Engineer: The target is a DUF1273 domain-containing protein from Eubacteriales.

Target sequence: MKMTEKRACCFTGHRVLPKDKENILQEKLEAMIETLIEKGVTMFNCGGARGFDTVAALTVIKLRRKHEHIRLHLEIPCLNQTKGWSDEDIHKYNFVMQNSDTMKTKLAGYETGCMHERNRALVDGSDLCIAFLTKNSGGTFYTVNYAKEKKLEIINLAELI

Starting minibinder: DLERYRIIFDVRWNALLQKAERYNELRRSGRATEEDEEELERAQREVVRAGRELRRRIEEASQ

Co-folded model of the target and the binder:
């Protein structure tokens, strides 16, 4: 049997989200994750960054209350990732960390290339990628291109809002 | 008694940070071993376990 189920989904998106579209983005993301759960996705891989990463992680945590079998994995570029973040953003990060099922990092602090390595690890561990990409440059753009190279199914929510 | 579980999580987080700092130093000097990496991975699992326990106790307190 060659019906390999797509079991893992990663997220990649911008750190700043359009304020006038935050509600519709969250609604579309929740609906998409729900659809993927119904199709057999069980693992959700997230980078722990602000913006889209946080929205995605919080949405998975919310849906896990209804779908107790799904898992949240955090791929963290370095343990001091929150350096310079607001108290509100640090609180959200800690909440996400405390509600994760697994986490991985090898770095205590930032080193050149660690964000890139983290982004490649997210893609390498996944069968699907839900993106929020509105630019043709930057980290999200390069992560989506890497996902395309690896033949992941890619859903860009920016095209649906 | 949630404070006890918050302290345990913080202790495990700080232990992970110390292990990661040590591992990074060893890796940069070419002295890191598989045992050093396993210790780091164990510390990661301990953080996750402490977080899960804290989350469980918070849920119980909200009942």
């Amino acid at each position: 049997m060659k019906m390999t189920e797509k079991r893992a989904c990663c997220f990649t998106g911008h750190r700043v989200l359009p304020k006038d579209k935050e509600n519709i983005l969250q609604e579309k993301l929740e609906a998409m994750i729900e659809t993927l759960i119904e199709k057999g996705v069980t693992m959700f891989n997230c980078g722990g960054a602000r913006g889209f990463d946080t929205v995605a992680a919080l949405t998975v945590i919310k849906l896990r209350r209804k779908h107790e079998h799904i898992r949240l994995h955090l791929e963290i570029p370095c343990l001091n990732q929150t350096k310079g973040w607001s108290d509100e953003d640090i609180h959200k990060y800690n909440f996400v960390m405390q509600n994760s099922d697994t986490m991985k990092t090898k770095l205590a602090g930032y080193e050149t290339g660690c964000m890139h390595e983290r982004n490649r690890a997210l893609v390498d561990g996944s069968d699907l990628c839900i993106a929020f990409l509105t630019k043709n440059s930057g980290g999200t753009f390069y992560t989506v291109n890497y996902a395309k190279e690896k033949k992941l199914e890619i859903i860009n929510l920016a095209e649906l809002i | 008694d949630l404070e006890r579980y918050r302290i345990i999580f913080d202790v495990r987080w700080n232990a992970l940070l110390q292990k990661a700092e040590r591992y990074n130093e060893l890796r940069r000097s070419g002295r890191a071993t598989e045992e050093d990496e396993e210790e780091l991975e164990r510390a990661q699992r301990e953080v996750v376990r402490a977080g899960r326990e804290l989350r469980r106790r918070i849920e119980e307190a909200s009942q």

Analyst: Every structure and outcome here is a computed prediction, not a laboratory measurement.

Engineer: The first trial is N24R. The binder's N24, on helix 1, rests against target L107 and hydrogen-bonds to the backbone of K106 and A108 on either side. What does arginine do?

Analyst: Predicted affinity falls sharply, and the binder has no reliable placement. A short amide probably fits against this loop where a long, charged side chain cannot. The starting design remains the baseline, the best so far, on which each trial builds.

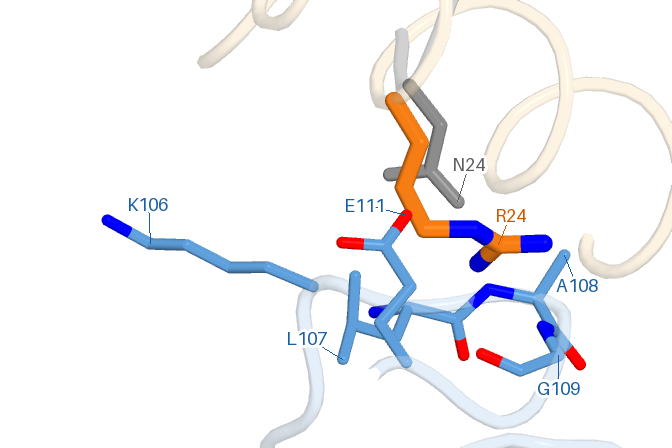
N24R laid onto the earlier design's pose near target K106, L107 and A108, with the old side chain gray, the new one orange and target residues blue. Throughout, dashed lines are the polar contacts of just the one model drawn; some don't hold up in repeat predictions, and the text doesn't count them.

Engineer: What about Q44M? On binder helix 2, Q44 lies against the target's M103 and K104 and hydrogen-bonds to its T105 backbone.

Analyst: It is predicted to be very damaging, leaving the binding mode uncertain. Methionine has similar reach but lacks the amide, so the likely cost is the bond to that strand.

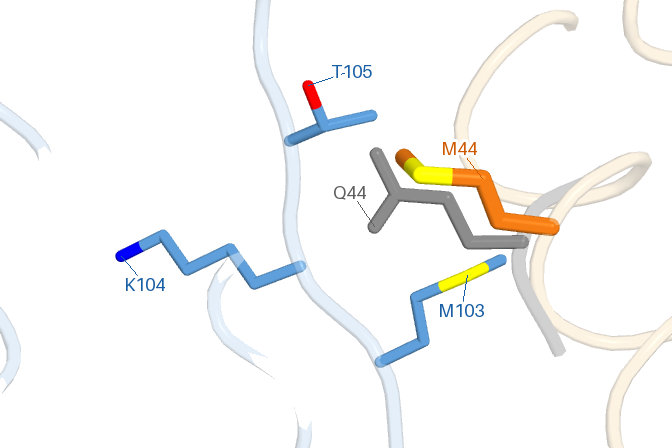
Q44M beside target M103, K104 and T105.

Engineer: Next is W13L/R55Y/E59V. Binder W13 covers target L79 and M97, R55 meets target N99, and E59 grazes target R65.

Analyst: Predicted affinity is much lower, and no convincing complex forms. Losing the broad tryptophan ring may matter, but the three substitutions cannot be separated here.

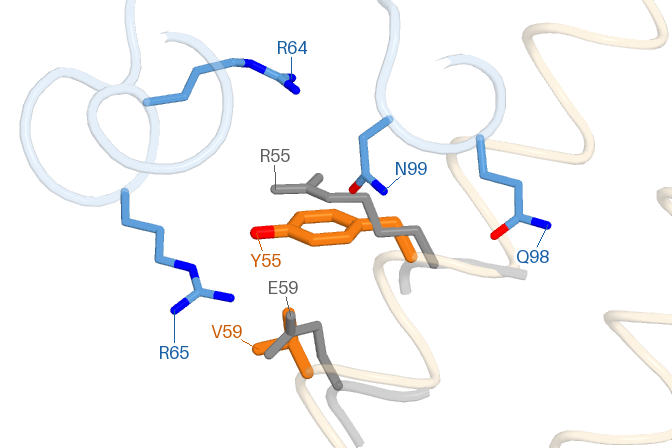
R55Y and E59V with target R64, R65, Q98 and N99.

Engineer: And I7A/W13Y/Q44E? Binder I7 has no consistent partner, W13 sits on target L79 and M97, and Q44 holds the target strand from M103 to T105.

Analyst: Predicted affinity rises, and this becomes the baseline. Y13 keeps the packing on target L79, hydrogen-bonds to its backbone, and both touches and hydrogen-bonds to target Y93. E44 retains the strand contacts, including the backbone bond, and adds packing on target T105. A7 remains unengaged. Elsewhere, binder F9 and V47 gain contact with target M97, and binder E41 forms a salt bridge with target K104. Tyrosine's combination of ring and hydroxyl plausibly helps, though no single substitution can take the credit.

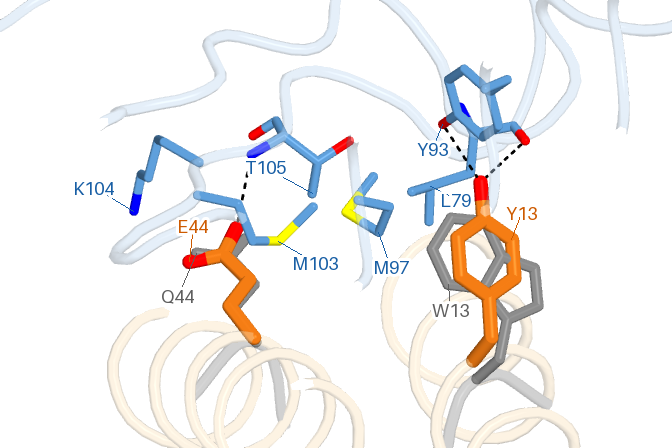
W13Y and Q44E among target L79, Y93, M97, M103, K104 and T105.

Engineer: How does N24R fare on this baseline, where the binder's N24 only leans on target L107?

Analyst: Again predicted affinity drops steeply, with no dependable pose. Since the backbone bonds are absent from this baseline's model, arginine's bulk or charge may be a problem in itself.

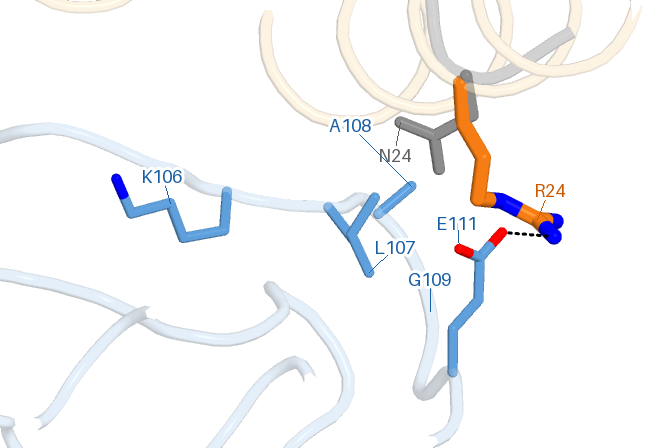
N24R at the target loop containing K106, L107, A108 and G109.

Engineer: Then comes R6F/N24R/E41D. Binder R6 has no lasting target contact, N24 touches target L107, and E41 pairs with target K104.

Analyst: The set is predicted to be severely damaging, and its contacts are unresolved. N24R alone could account for that, so little can be learned about the other two.

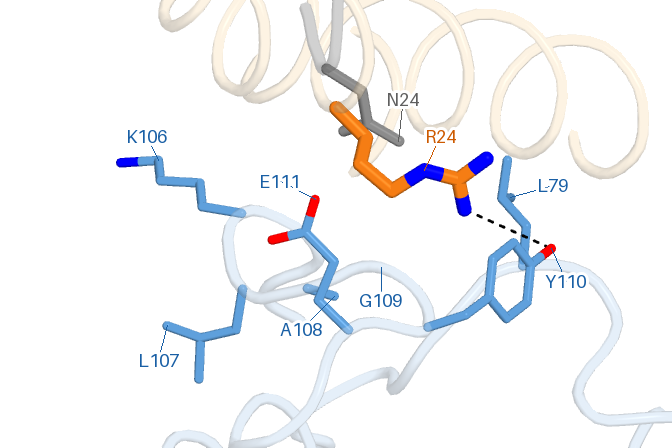
N24R with target L79 and the loop from K106 to E111.

Engineer: The binder's A20 sits against target A108. What happens with A20H?

Analyst: Predicted affinity is far lower, and the binder finds no clear seat. Helix 1 seems to approach the loop closely here, leaving room for a methyl group but not a ring.

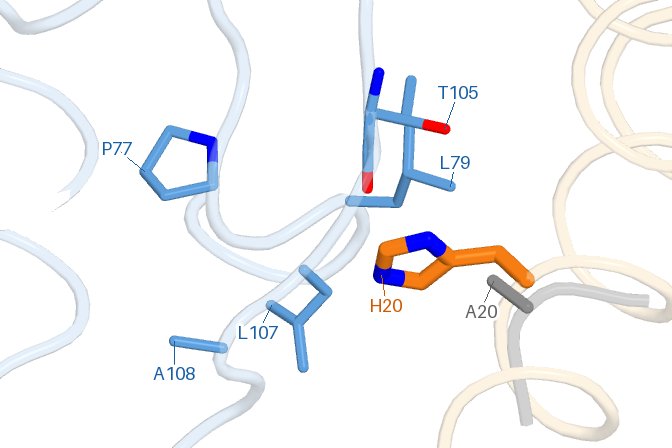
A20H amid target P77, L79, T105, L107 and A108.

Engineer: Consider R6Y/N24T/V48N. Binder R6 has no steady partner, N24 meets target L107, and V48 rests on target D101, T102 and M103.

Analyst: Predicted affinity falls a long way, with no trustworthy arrangement to inspect. Threonine may fit the loop poorly, or asparagine may replace valine's nonpolar packing badly. Neither is isolated.

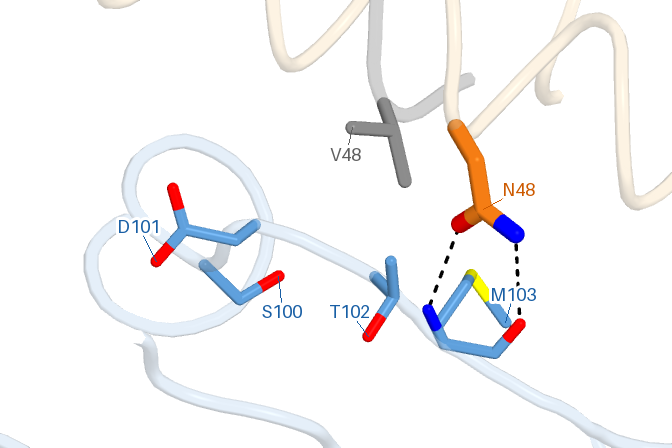
V48N next to target S100, D101, T102 and M103.

Engineer: What about V48K alone, replacing the valine that lies on target D101, T102 and M103?

Analyst: It is predicted to be strongly damaging. K48 keeps those contacts and hydrogen-bonds to target S100 and the target's M97 backbone, while binder R55 gains a salt bridge with target D101. However, binder Y13 loses target Y93, and binder V47 moves from target M97 to M103. The longer side chain may shift the binder, trading useful packing for polar contacts that compete with water.

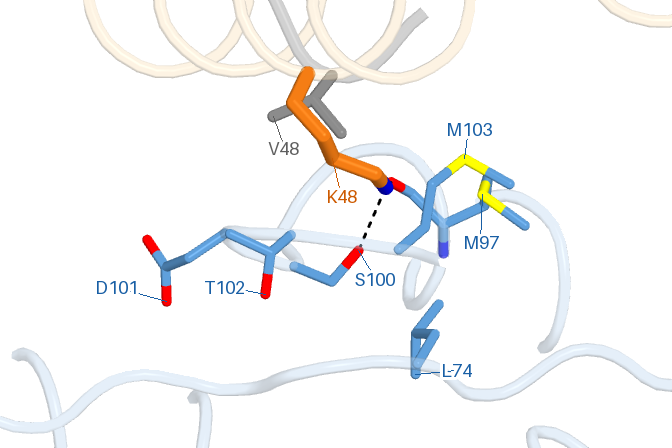
V48K with target M97, S100, D101, T102 and M103.

Engineer: Binder R28 makes a salt bridge with target E111. How does R28Y do?

Analyst: Predicted affinity is much lower, and the docking becomes doubtful. Tyrosine cannot supply the positive charge, which suggests that the pair helps secure this end of helix 1.

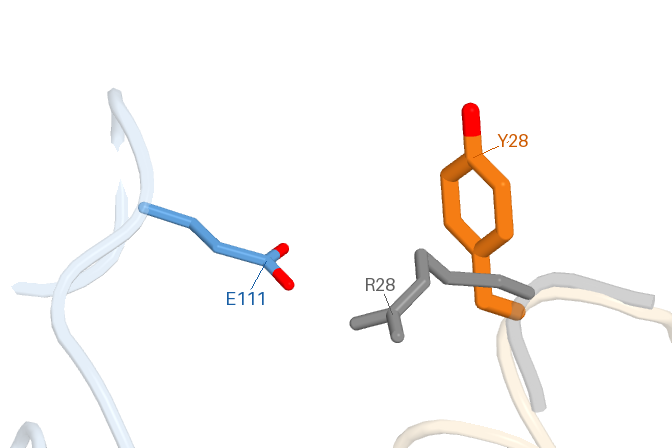
R28Y opposite target E111.

Engineer: Next is E21L/E44D/V48R. Binder E21 touches target A108, E44 packs along the target strand and bonds to its T105 backbone, and V48 covers target D101 through M103.

Analyst: Together they are predicted to be highly damaging, and no credible pose emerges. Aspartate may be too short for the backbone bond, and arginine may repeat lysine's difficulty at 48, but their shares are unknown.

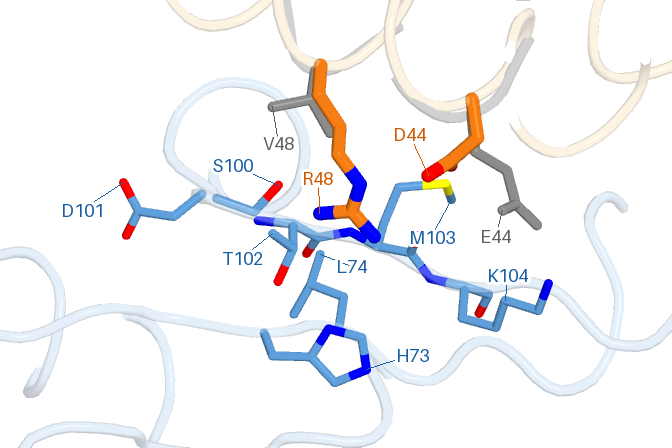
V48R and E44D laid onto the earlier design's pose, near target H73, L74 and S100 through K104.

Engineer: And E44I by itself? The glutamate lies along target M103, K104 and T105, making that backbone bond.

Analyst: Predicted affinity falls heavily, leaving the interface undefined. Like methionine, isoleucine has no side-chain oxygen. The strand appears to need a hydrogen-bond acceptor with the reach of glutamine or glutamate.

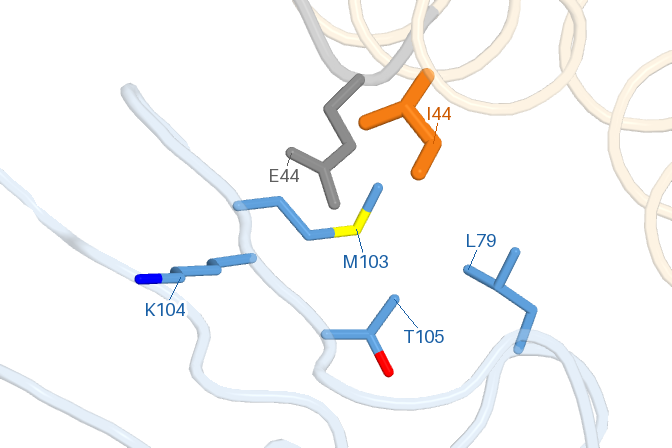
E44I beside target L79, M103, K104 and T105.

Engineer: What of E37D/V47A/L54A? Binder E37 just brushes target K104, V47 contacts target M97, and L54 contacts target Q98.

Analyst: Predicted affinity is far lower, without a settled placement. All three side chains shrink, and stripping nonpolar surface from helix 2 is a plausible cause, although no one substitution can be blamed.

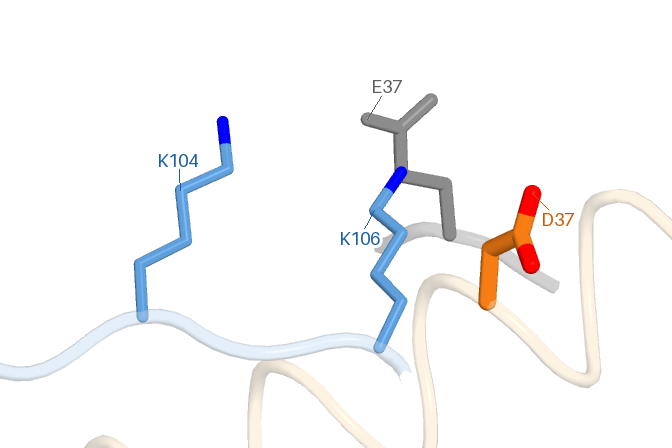
E37D near target K104 and K106.

Engineer: Now R55Y alone. Binder R55 packs against and hydrogen-bonds to target Q98 and N99, but also lies near the positive charge of target R64.

Analyst: The substitution is predicted to be very damaging, and the complex is too uncertain to read. Any relief from repulsion seems outweighed by losing arginine's flexible reach and hydrogen-bond donors at the end of this target helix.

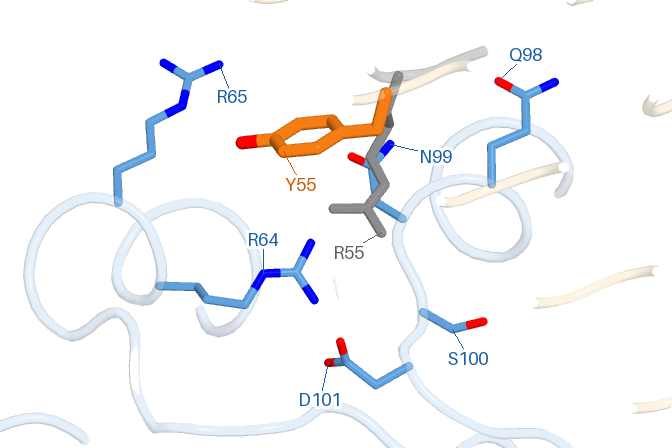
R55Y among target R64, R65, Q98, N99 and D101.

Engineer: The binder's F9 lies over target M97 and Q98. What does F9N do?

Analyst: Predicted affinity is lower, a clear loss though milder than the preceding ones. N9 only skims target Q98. Binder Y13 also loses target Y93, and binder V47 loses target M97, so the ring probably supports the packing around it. The baseline still carries just I7A/W13Y/Q44E.

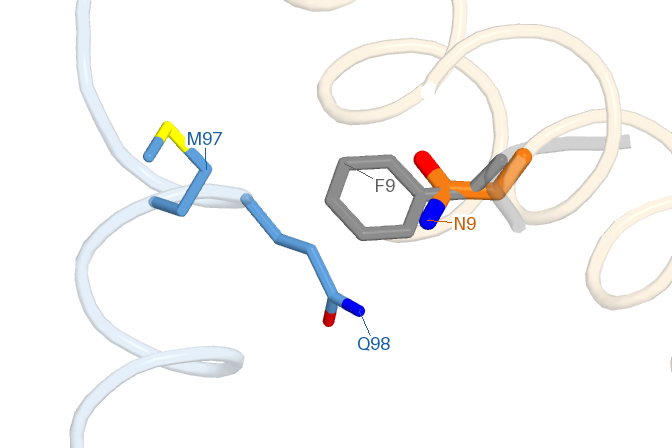
F9N with target M97 and Q98.

Engineer: How about L17F? In the baseline, binder L17 makes only glancing contact with target L79 and A108.

Analyst: Predicted affinity rises greatly, and L17F joins the baseline. F17 packs against both residues. The larger ring probably fills a nonpolar gap between two target loops that leucine scarcely spans, and this time the gain belongs to one substitution.

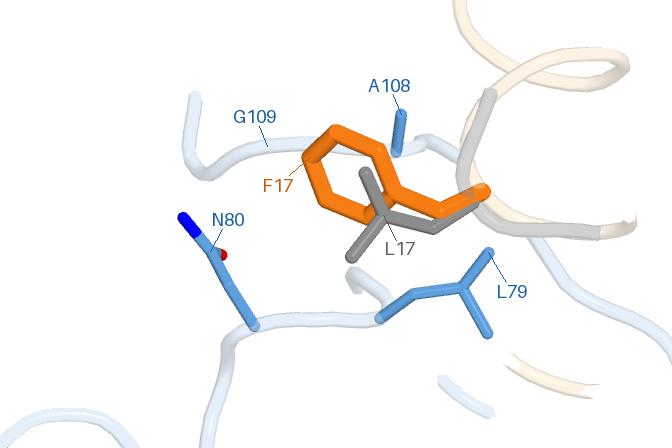
L17F with target L79, N80, A108 and G109.

Engineer: Then F17A/E21M/E44K. Binder F17 sits on target L79 and A108, and E21 also touches that alanine. E44 now has a salt bridge with target K104 alongside its other strand contacts.

Analyst: Predicted affinity plunges, and no reliable binding mode remains. Removing the ring and putting a positive charge beside target K104 could each hurt, but this trial cannot tell them apart.

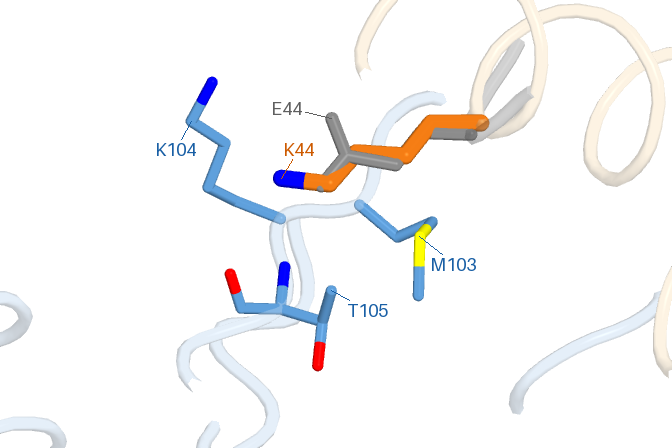
E44K laid onto the earlier design's pose beside target M103, K104 and T105.

Engineer: What about Y13K/A20L/R55N? Binder Y13 packs and hydrogen-bonds with target L79 and Y93, A20 meets target A108, and R55 lies along target F95, Q98 and N99, bonding to Q98.

Analyst: The combination is predicted to be strongly damaging. K13 bonds to target N94 instead, and N55 has only a hydrogen bond to target N99. L20 reaches target L79, T105, L107 and A108, yet binder L16 loses target M103 and binder V47 slips from target M97 to M103. Leucine may wedge the surfaces apart, though losing the tyrosine or arginine could matter as much.

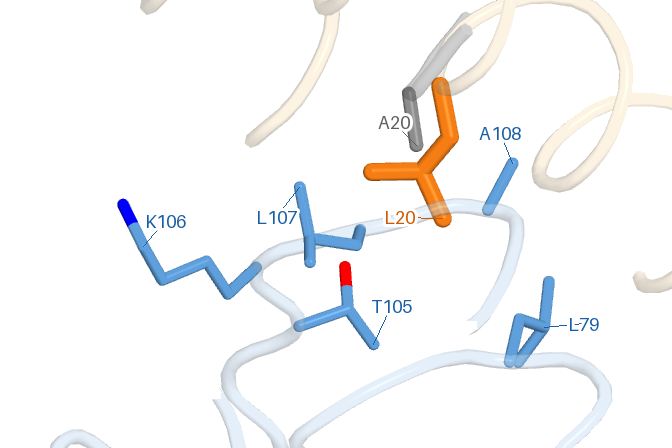
A20L amid target L79 and T105 through A108.

Engineer: Binder G51 is only faintly in contact with target Q98. How does G51A fare?

Analyst: Predicted affinity is much lower. A51 does pack against target Q98, but binder R55 loses its hydrogen bond to that residue. Binder V47 leaves target M97, and binder Y13 no longer packs with target Y93. Even one methyl group seems enough to disturb how the helices sit.

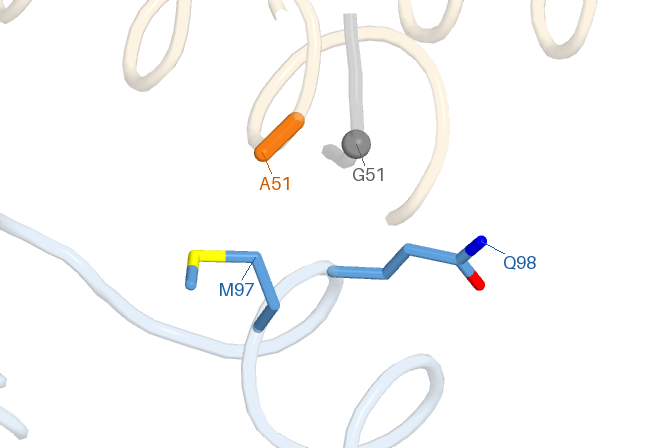
G51A beside target M97 and Q98.

Engineer: Which design comes out best overall?

Analyst: The one carrying I7A/W13Y/L17F/Q44E. Its predicted affinity is far higher than the starting design's, and its interface is modelled with confidence.

Final sequence: DLERYRAIFDVRYNALFQKAERYNELRRSGRATEEDEEELERAEREVVRAGRELRRRIEEASQ

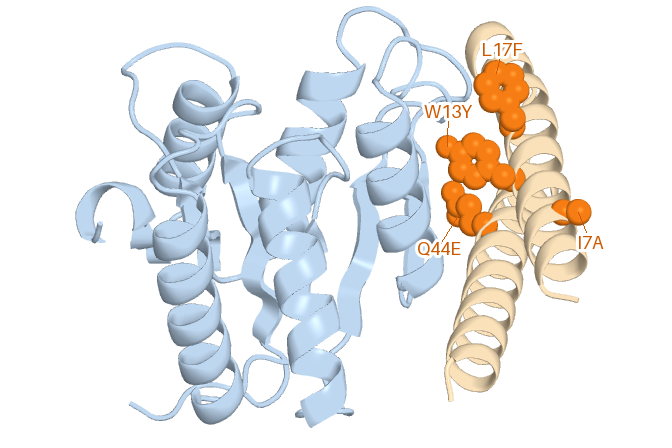
The whole final complex, with the target pale blue, the binder pale orange and the side chains of I7A/W13Y/L17F/Q44E as orange spheres.

Engineer: So what does this target want from a binder?

Analyst: On binder helix 1, the predictions favor a row of aromatic rings: F9 over target M97 and Q98, Y13 against target L79 and Y93, and F17 between target L79 and A108. F17 has the clearest support, while Y13 arrives with other substitutions. Further along, they favor a small A20 and the short amide of N24 against the target's K106 to A108 loop, then a positive R28 facing target E111.

On binder helix 2, they favor glutamate or glutamine at 44 to reach the target's T105 backbone, with E41 and E44 pairing with target K104 in the best design. They also favor a compact valine at 48, glycine at 51, and arginine at 55 beside target Q98 and N99. Binder V47 and L54 add nonpolar packing, though neither is tested alone.

They argue against extra bulk at binder positions 20, 24 and 51, long positive side chains at 48, nonpolar ones at 44, and tyrosine in place of R28 or R55. Added contacts are no guarantee of higher predicted affinity: the variants that gain them while loosening the packing on target Y93 and M97 all fare worse.